Side-chain changes in an antibody Fv modelled against an ANR family regulator

Target, an ANR family transcriptional regulator from Enterobacter asburiae: MTAERRGLGKEAEERYIMMATKAAELERSGEYCSAAKAWRHDALFALHQKNEVWAESRAVLCSYRVPVERGSST

Starting Fv, numbered sequentially along each chain: VH: EVQLVESGGGLVQPGGSLRLSCEASEITFSGYVMNWVRQAPGKGLEWVSIIPHGGRTNYADSVKGRFTISRDNSKNTMYLQMNSLRAEDTAVYYCARNDPENGSTFWGQGTLVTVSS VL: QSVLTQPPSVSAAPGQKVTISCSGSSSNIEDDDLSWYQQLPGTAPKLLIYDNDKRPSGIPDRFSGSKSGTSATLGITGLQTGDEADYYCGTLDYVLVRLVFGGGTKLTVL

Predicted complex (target, then binder):
């Protein structure tokens, strides 16, 4: 277990995909505050830099879209 | 049964260097965020450095430029290279791991670094 | 420099309840999940509470956490002499990529 090689972390890749899928679902449903938080969490635990950058970008976009006074936000 | 074990502490003169190691048992470092946290005698916890698996490292201002964090995922080990040590770096150094699924933090037992002439 | 403020000490008698507060000076408490750590004398810190109010396996339910706005609270009921320790709040700041700790609270059980 402790000798597992880089690139052999299948469990960690699967966890990231699940976390990113959840963040994307929140974003698609319009839950932008929760989505921004989920994407920021995902960026920190990303296994690859491209995924970190993507998740950071989504978090920023979601934060911008949080409807503090967009009319009918809760 | 996740256990984190630090090593490499000791007595060193000001301006000296040490390299600390933190080894995890039972599971890999893949997908975890690792930290060094120190505690000077009789003081509180002070964050030192962070290394995400695939992300950018960061350092406390008090150690930036002198300390370098690294990880070797194939050996399930994290390192802290400490250069230009000062008396105020005297502390017990802990490694700590943040898990992605529940945000929890696990701690090692600590290794003592004493910087004294 | 700590951005999380805790009282330096609290005390109560065995069997009683105590609360320990943790206050932020910024939005970091509101936006980030907060953890509590117990440090028994001469030992490493141990996780007591994560995600504001969740207990890891093995932590008895007399330990509880809550968070509201820029403030968080650790509650301990049924105090025992073995609870005498230092208690820290802390956050993993996902934006700045760092851990942040409170200054710690020494609990004395009298």
């Amino acid at each position: 277990m402790t000798a597992e090689r880089r690139g052999l972390g299948k469990e960690a890749e699967e966890r990231y995909i699940m976390m990113a899928t959840k963040a994307a679902e929140l974003e698609r449903s319009g839950e932008y505050c929760s989505a921004a938080k989920a994407w920021r969490h995902d960026a920190l635990f990303a296994l690859h830099q491209k995924n970190e950058v993507w998740a950071e970008s989504r978090a920023v976009l979601c934060s911008y879209r949080v409807p503090v006074e967009r009319g009918s936000s809760t | 049964e996740v256990q984190l074990v630090e090593s490499g502490g000791g007595l060193v003169q000001p301006g000296g260097s040490l390299r600390l190691s933190c080894e995890a048992s039972e599971i890999t470092f893949s997908g975890y965020v690792m930290n060094w946290v120190r505690q000077a005698p009789g003081k509180g916890l002070e964050w030192v450095s962070i290394i995400p698996h695939g992300g950018r490292t960061n350092y406390a201002d008090s150690v930036k430029g002198r300390f370098t964090i690294s990880r070797d995922n194939s050996k399930n080990t994290m390192y802290l290279q400490m250069n230009s040590l000062r008396a105020e770096d005297t502390a017990v150094y802990y490694c700590a791991r943040n898990d992605p699924e529940n945000g929890s933090t696990f701690w090692g037992q600590g290794t003592l670094v004493t910087v004294s002439s | 420099q700590s951005v999380l403020t805790q009282p330096p000490s609290v005390s109560a008698a065995p069997g009683q309840k105590v609360t320990i507060s943790c206050s932020g000076s910024s939005s970091n408490i509101e936006d980030d999940d907060l953890s509590w750590y117990q440090q028994l004398p001469g030992t490493a810190p141990k996780l007591l509470i994560y995600d504001n109010d969740k207990r890891p396996s093995g932590i008895p339910d007399r330990f509880s956490g809550s968070k509201s706005g820029t403030s968080a609270t650790l509650g301990i009921t049924g105090l025992q002499t073995g609870d005498e320790a230092d208690y820290y709040c802390g956050t993993l700041d996902y934006v700045l990529v760092r851990l942040v700790f409170g200054g710690g609270t020494k609990l004395t059980v009298l």

All structures and outcomes below were computed, not measured, and reflect scoring of the predicted interface.

1. The first variant combined VH E26Y, VH V33W and VL L92W. VH Val33 and VL Leu92 both lay against target Leu44 and Phe45, while VH Glu26 had no lasting contact. Predicted binding was weaker, and the starting design remained the working design. No reliable pose emerged; two tryptophans may have overcrowded the same hydrophobic patch.

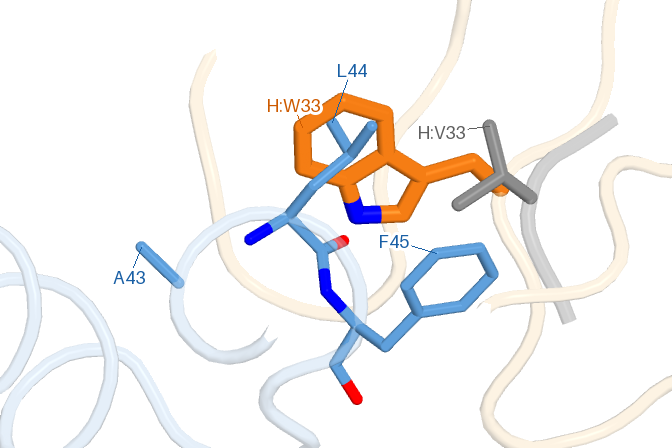
VH V33W overlaid on the earlier pose near target Leu44 and Phe45, with the old side chain gray, the new orange and the target blue. These views use one predicted model apiece and draw its polar contacts as dashes; a bond that most other predictions lack is treated as absent in the text.

2. VH T28R, VH G55K and VL Y94L came next. VH Thr28 had no steady contact, VH Gly55 grazed target Glu52, and VL Tyr94 rested on target Arg40, His41 and Leu44. Predicted affinity was about unchanged, and none was kept. VH Arg28 reached target Leu8, but VH Lys55 found no partner, VL Leu94 retained only His41, and VH Gly54 lost a hydrogen bond. Gains and losses may have cancelled.

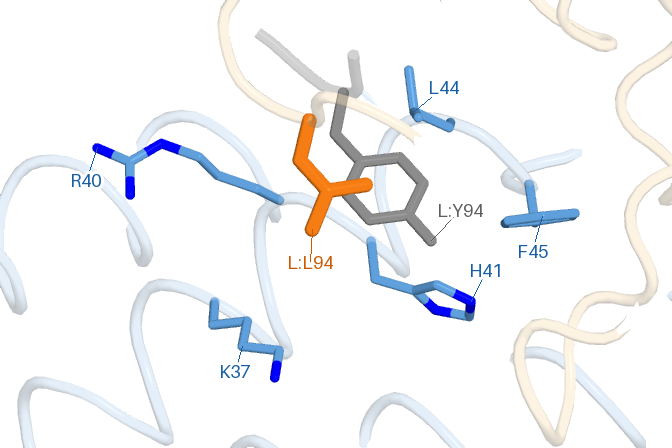
VL Y94L beside target Arg40, His41 and Leu44.

3. VH G54A altered a CDR-H2 glycine that formed a backbone-to-backbone hydrogen bond with target Ala46. The variant was a better predicted binder and became the working design. Alanine packed against target His48 in place of that bond. Its methyl group probably suited this target loop, and may also have restrained the flexible CDR backbone.

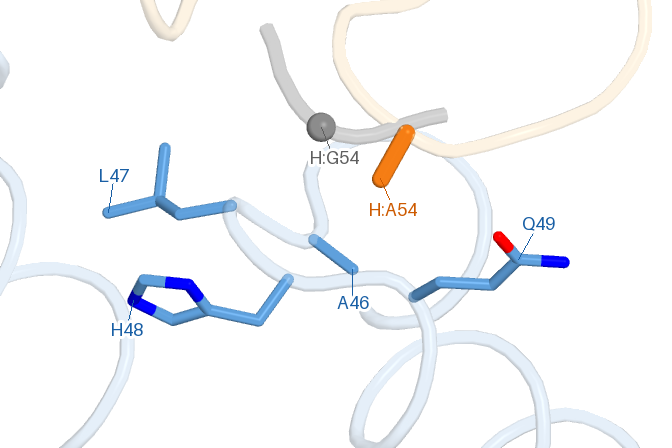
VH G54A beside target Ala46, Leu47, His48 and Gln49.

4. This variant carried VH I50R, VH D99E and VL D33E. VH Ile50 and Asp99 brushed target Leu44 and Phe45, respectively; VL Asp33 had no persistent contact in this model. Predicted binding was far weaker, and the changes were dropped. The complex could not be placed confidently. A long, charged arginine beside Leu44 was a plausible cause, though it was not tested alone.

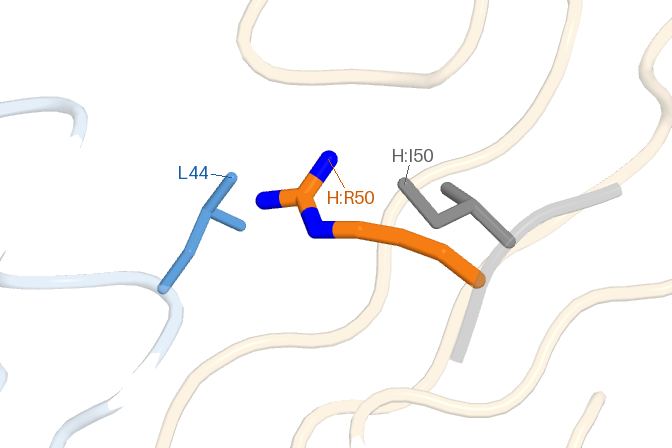
VH I50R near target Leu44.

5. VH G31S was joined by VL L96E and V97T. VH Gly31 lightly touched target Arg15 and Leu47, VL Val97 grazed target Leu44, and VL Leu96 had no steady partner. The variant was essentially level by the score and was not adopted. Serine added a faint contact with target Ala12, threonine still grazed Leu44, and glutamate stayed unengaged, while VL Val95 gained packing on target Arg40. These peripheral sites seemed to tolerate modest changes.

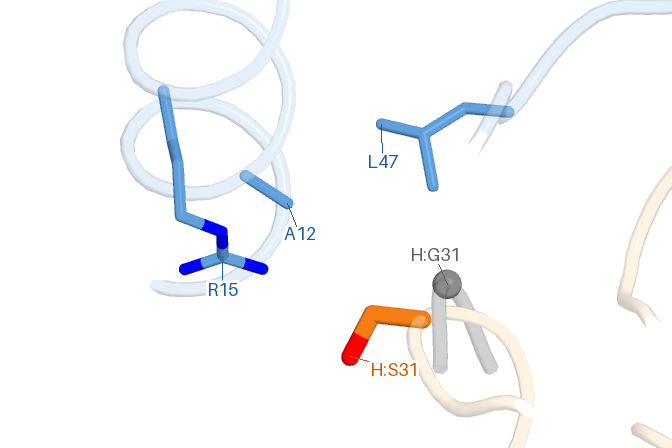
VH G31S near target Ala12, Arg15 and Leu47.

6. Three VH changes followed: G31R, Y32H and N98D. Gly31 skimmed target Arg15 and Leu47, Tyr32 lacked a stable contact, and Asn98 sat against target Phe45. Predicted affinity was lower, so the working design stood. Arg31 packed on Leu47, His32 remained unengaged, and Asp98 largely withdrew from Phe45. A carboxylate beside an aromatic ring, or added positive charge near Arg15, could have been responsible.

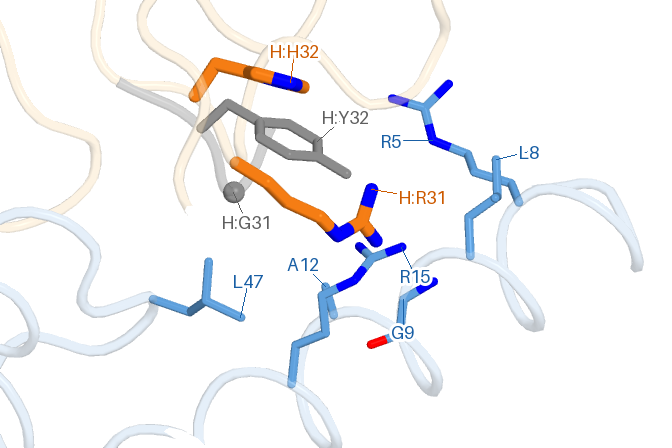
VH G31R and Y32H near target Ala12, Arg15 and Leu47.

7. VL E30R, P56A and Y94L were made together. Of the old residues, only Tyr94 consistently touched the target, at Arg40, His41 and Leu44. The variant was expected to be a stronger binder, and all three changes were carried forward. Leu94 kept Arg40 and His41, while the other two new residues made no steady contact. The contacts did not explain the gain, and Y94L could not be credited alone, having also appeared in the neutral variant 2.

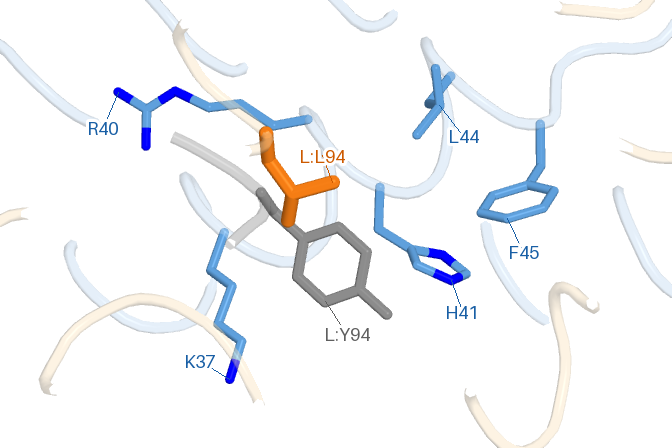
VL Y94L near target Arg40, His41 and Leu44.

8. VH P52W, N98Y and D99E replaced residues facing the target's hydrophobic patch: Pro52 pressed on Leu44, Asn98 on Phe45, and Asp99 just reached Phe45. This was a much poorer predicted binder and was discarded. Modelling gave no dependable pose, perhaps because two new aromatic rings could not fit where compact residues had been.

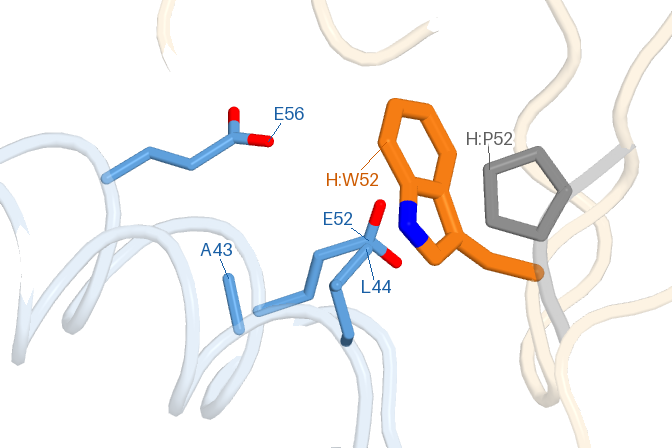
VH P52W near target Ala43, Leu44, Glu52 and Glu56.

9. The next variant combined VH Y32V, VH P52S and VL L34I. VH Tyr32 glanced off target Arg15, VH Pro52 lay on target Leu44, and VL Leu34 had no regular contact. Predicted binding was stronger, making this the working design. Ser52 still met Leu44, and neither other new residue engaged the target. Elsewhere, VH Arg56 gained packing and a salt bridge with target Glu52, and VH Pro100 packed on target Met19. Removing proline may have let CDR-H2 settle differently, but no change was isolated.

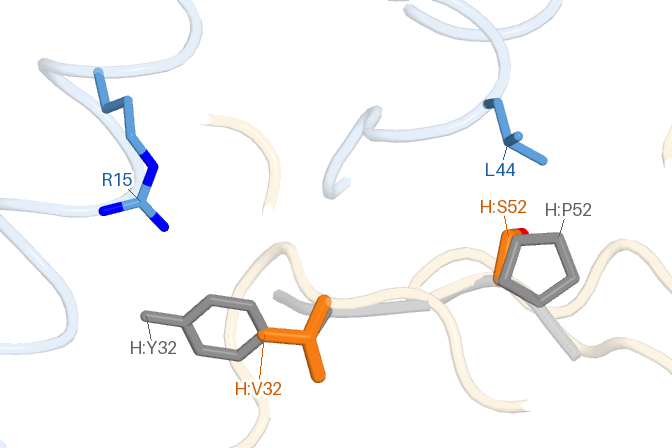
VH P52S and Y32V with target Leu44 and Arg15.

10. VH G31R, VH R56T and VL V95I were then applied. VH Gly31 bordered target Arg15, Phe45 and Leu47, VH Arg56 formed salt bridges with target Glu52 and Glu56, and VL Val95 leaned on target Arg40. Predicted affinity was far lower, and none was retained. No trustworthy pose was found. Threonine could not replace the salt bridges, a likely cost, although Arg31 may have contributed.

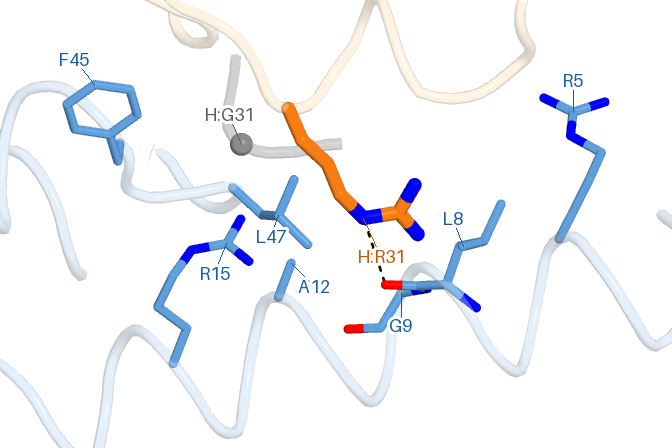
VH G31R near target Arg15, Phe45 and Leu47.

11. VH G31Y alone replaced the glycine that lightly touched target Arg15, Phe45 and Leu47. The variant was inferior by the score and was set aside. Tyrosine packed on target Gly9, Ala12 and Leu47, and VH His53 gained a hydrogen bond to the Leu47 backbone. However, VH Pro100 and Glu101 lost their packing on target Met19 and Arg15, respectively. Bulk here probably disturbed CDR-H3, consistent with serine being tolerated and both arginine variants faring poorly.

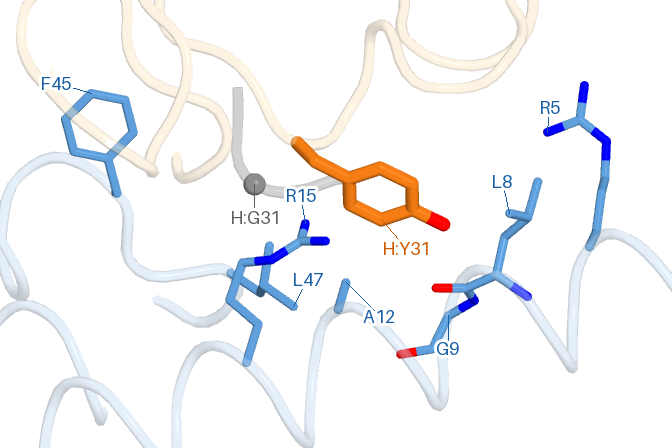
VH G31Y near target Gly9, Ala12, Arg15 and Leu47.

12. VH V33G removed a side chain that packed against both target Leu44 and Phe45. Predicted binding was much weaker, so valine stayed. Glycine made no steady contact. VH Ile50 and Ser52 picked up contacts, but VH Arg56 lost its salt bridge to target Glu52, and CDR-H3 lost packing on target Met19 and Arg15. Valine apparently filled a space on which the surrounding contacts depended.

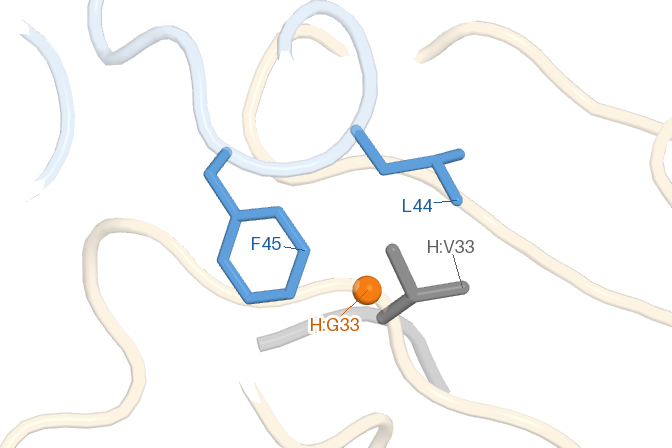
VH V33G opposite target Leu44 and Phe45.

13. VH S52T, D99I and P100F were combined. Ser52 contacted target Leu44 and Asp99 grazed target Phe45. Pro100 nestled among target Arg15, Met19 and Phe45, with a backbone hydrogen bond to target His41. The variant was expected to be a far weaker binder and was not kept. All these contacts survived, and Phe100 added target Tyr16, so they left the result unexplained. Losing proline's rigidity was one possibility.

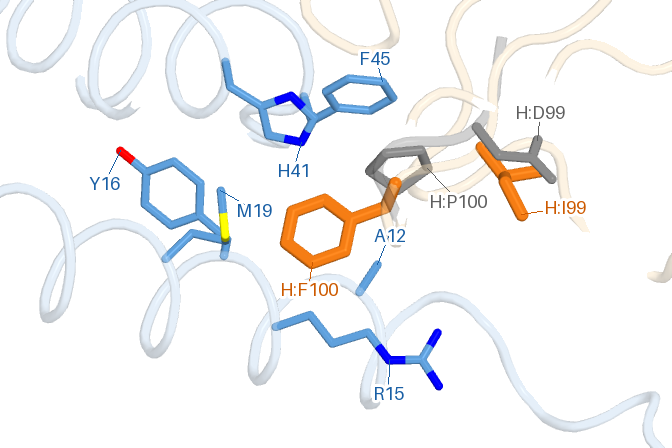
VH P100F and D99I near target Arg15, Tyr16, Met19 and Phe45.

14. This variant comprised VH I27N, VH S52A and VL L94F. VH Ile27 had no lasting contact, VH Ser52 met target Leu44, and VL Leu94 lay on target His41. It was a poorer predicted binder, leaving the working design unchanged. Asn27 brushed target Leu8, Ala52 kept Leu44, and Phe94 spread across target Arg40, His41 and Leu44. VH Arg56 lost its salt bridge to target Glu52, which may have outweighed the added packing.

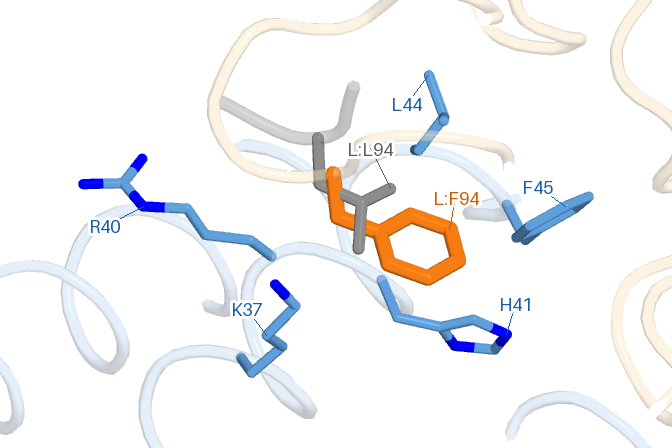
VL L94F beside target Arg40, His41 and Leu44.

15. VH V33I, S52Y and A54M enlarged three residues. Val33 rested on target Leu44 and Phe45, Ser52 on Leu44, and Ala54 by now on target Gln49. The variant was far inferior by the score and was dropped. Ile33 kept both partners, Tyr52 added target Ala43, and Met54 extended from target Leu47 to Glu52. The pose shifted, costing CDR-H3 packing on target Phe45 and Met19 and a backbone hydrogen bond from VL Asp31 to target Lys37. The combined bulk likely displaced the Fv.

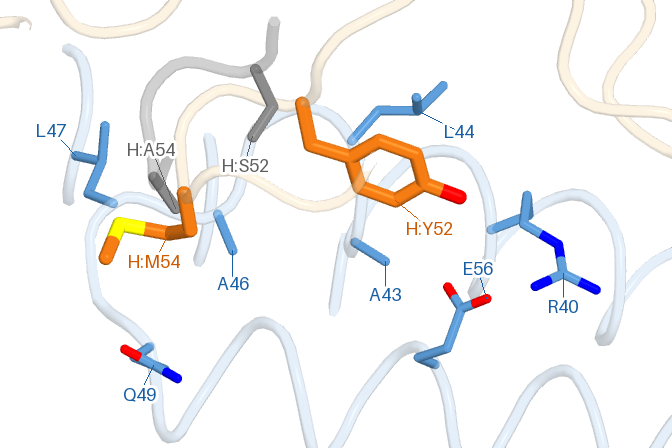
VH A54M and S52Y near target Ala43, Leu44, Leu47 and Gln49.

16. VH N98R replaced the asparagine lying against target Phe45. Predicted affinity was lower, and asparagine was retained. Arginine still packed on Phe45, but VH Pro100 lost target Met19. Together with the aspartate and tyrosine variants, this suggested a preference for a compact, neutral side chain.

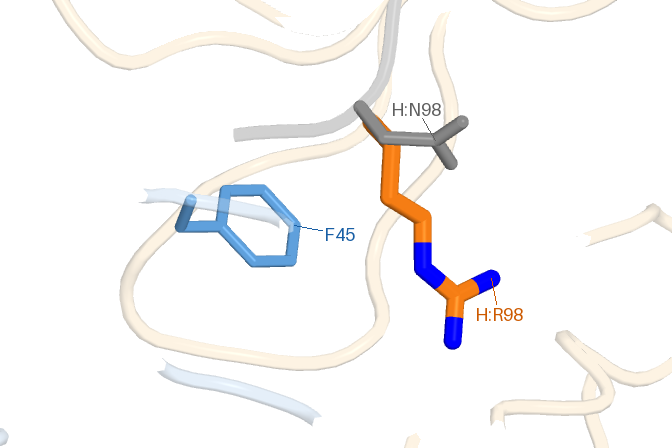
VH N98R beside target Phe45.

The best design overall was variant 9, carrying VH Y32V, P52S and G54A and VL E30R, L34I, P56A and Y94L. Its modelled interface was confident, and its predicted binding was far stronger than at the start.

Final sequence: VH: EVQLVESGGGLVQPGGSLRLSCEASEITFSGVVMNWVRQAPGKGLEWVSIISHAGRTNYADSVKGRFTISRDNSKNTMYLQMNSLRAEDTAVYYCARNDPENGSTFWGQGTLVTVSS VL: QSVLTQPPSVSAAPGQKVTISCSGSSSNIRDDDISWYQQLPGTAPKLLIYDNDKRASGIPDRFSGSKSGTSATLGITGLQTGDEADYYCGTLDLVLVRLVFGGGTKLTVL

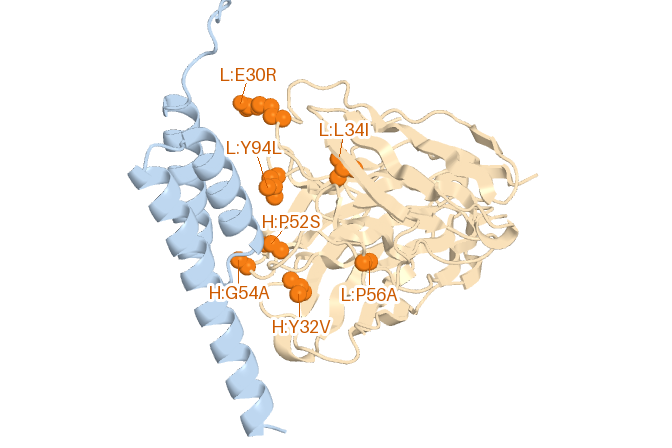
The final complex, with the target pale blue, the Fv pale orange and side chains differing from the start as orange spheres.

The predictions favored a close fit around target Leu44 and Phe45, using moderate hydrophobic side chains at VH Val33 and VL Leu92, a small VH Ser52, a neutral VH Asn98 and VH Pro100 reaching target Met19. Alanine suited VH position 54, and glycine or serine position 31. Complementary charges surrounded this core: VH Arg56 with target Glu52 and Glu56, VH Glu101 with target Arg15, and VL Asp33 with target Lys37. VL Leu94 and Val95 covered target His41 and Arg40. The predictions disfavored emptying VH position 33, adding large or charged residues around the hydrophobic patch, and gaining local contacts at the expense of CDR-H3 packing or the VH Arg56 salt bridges.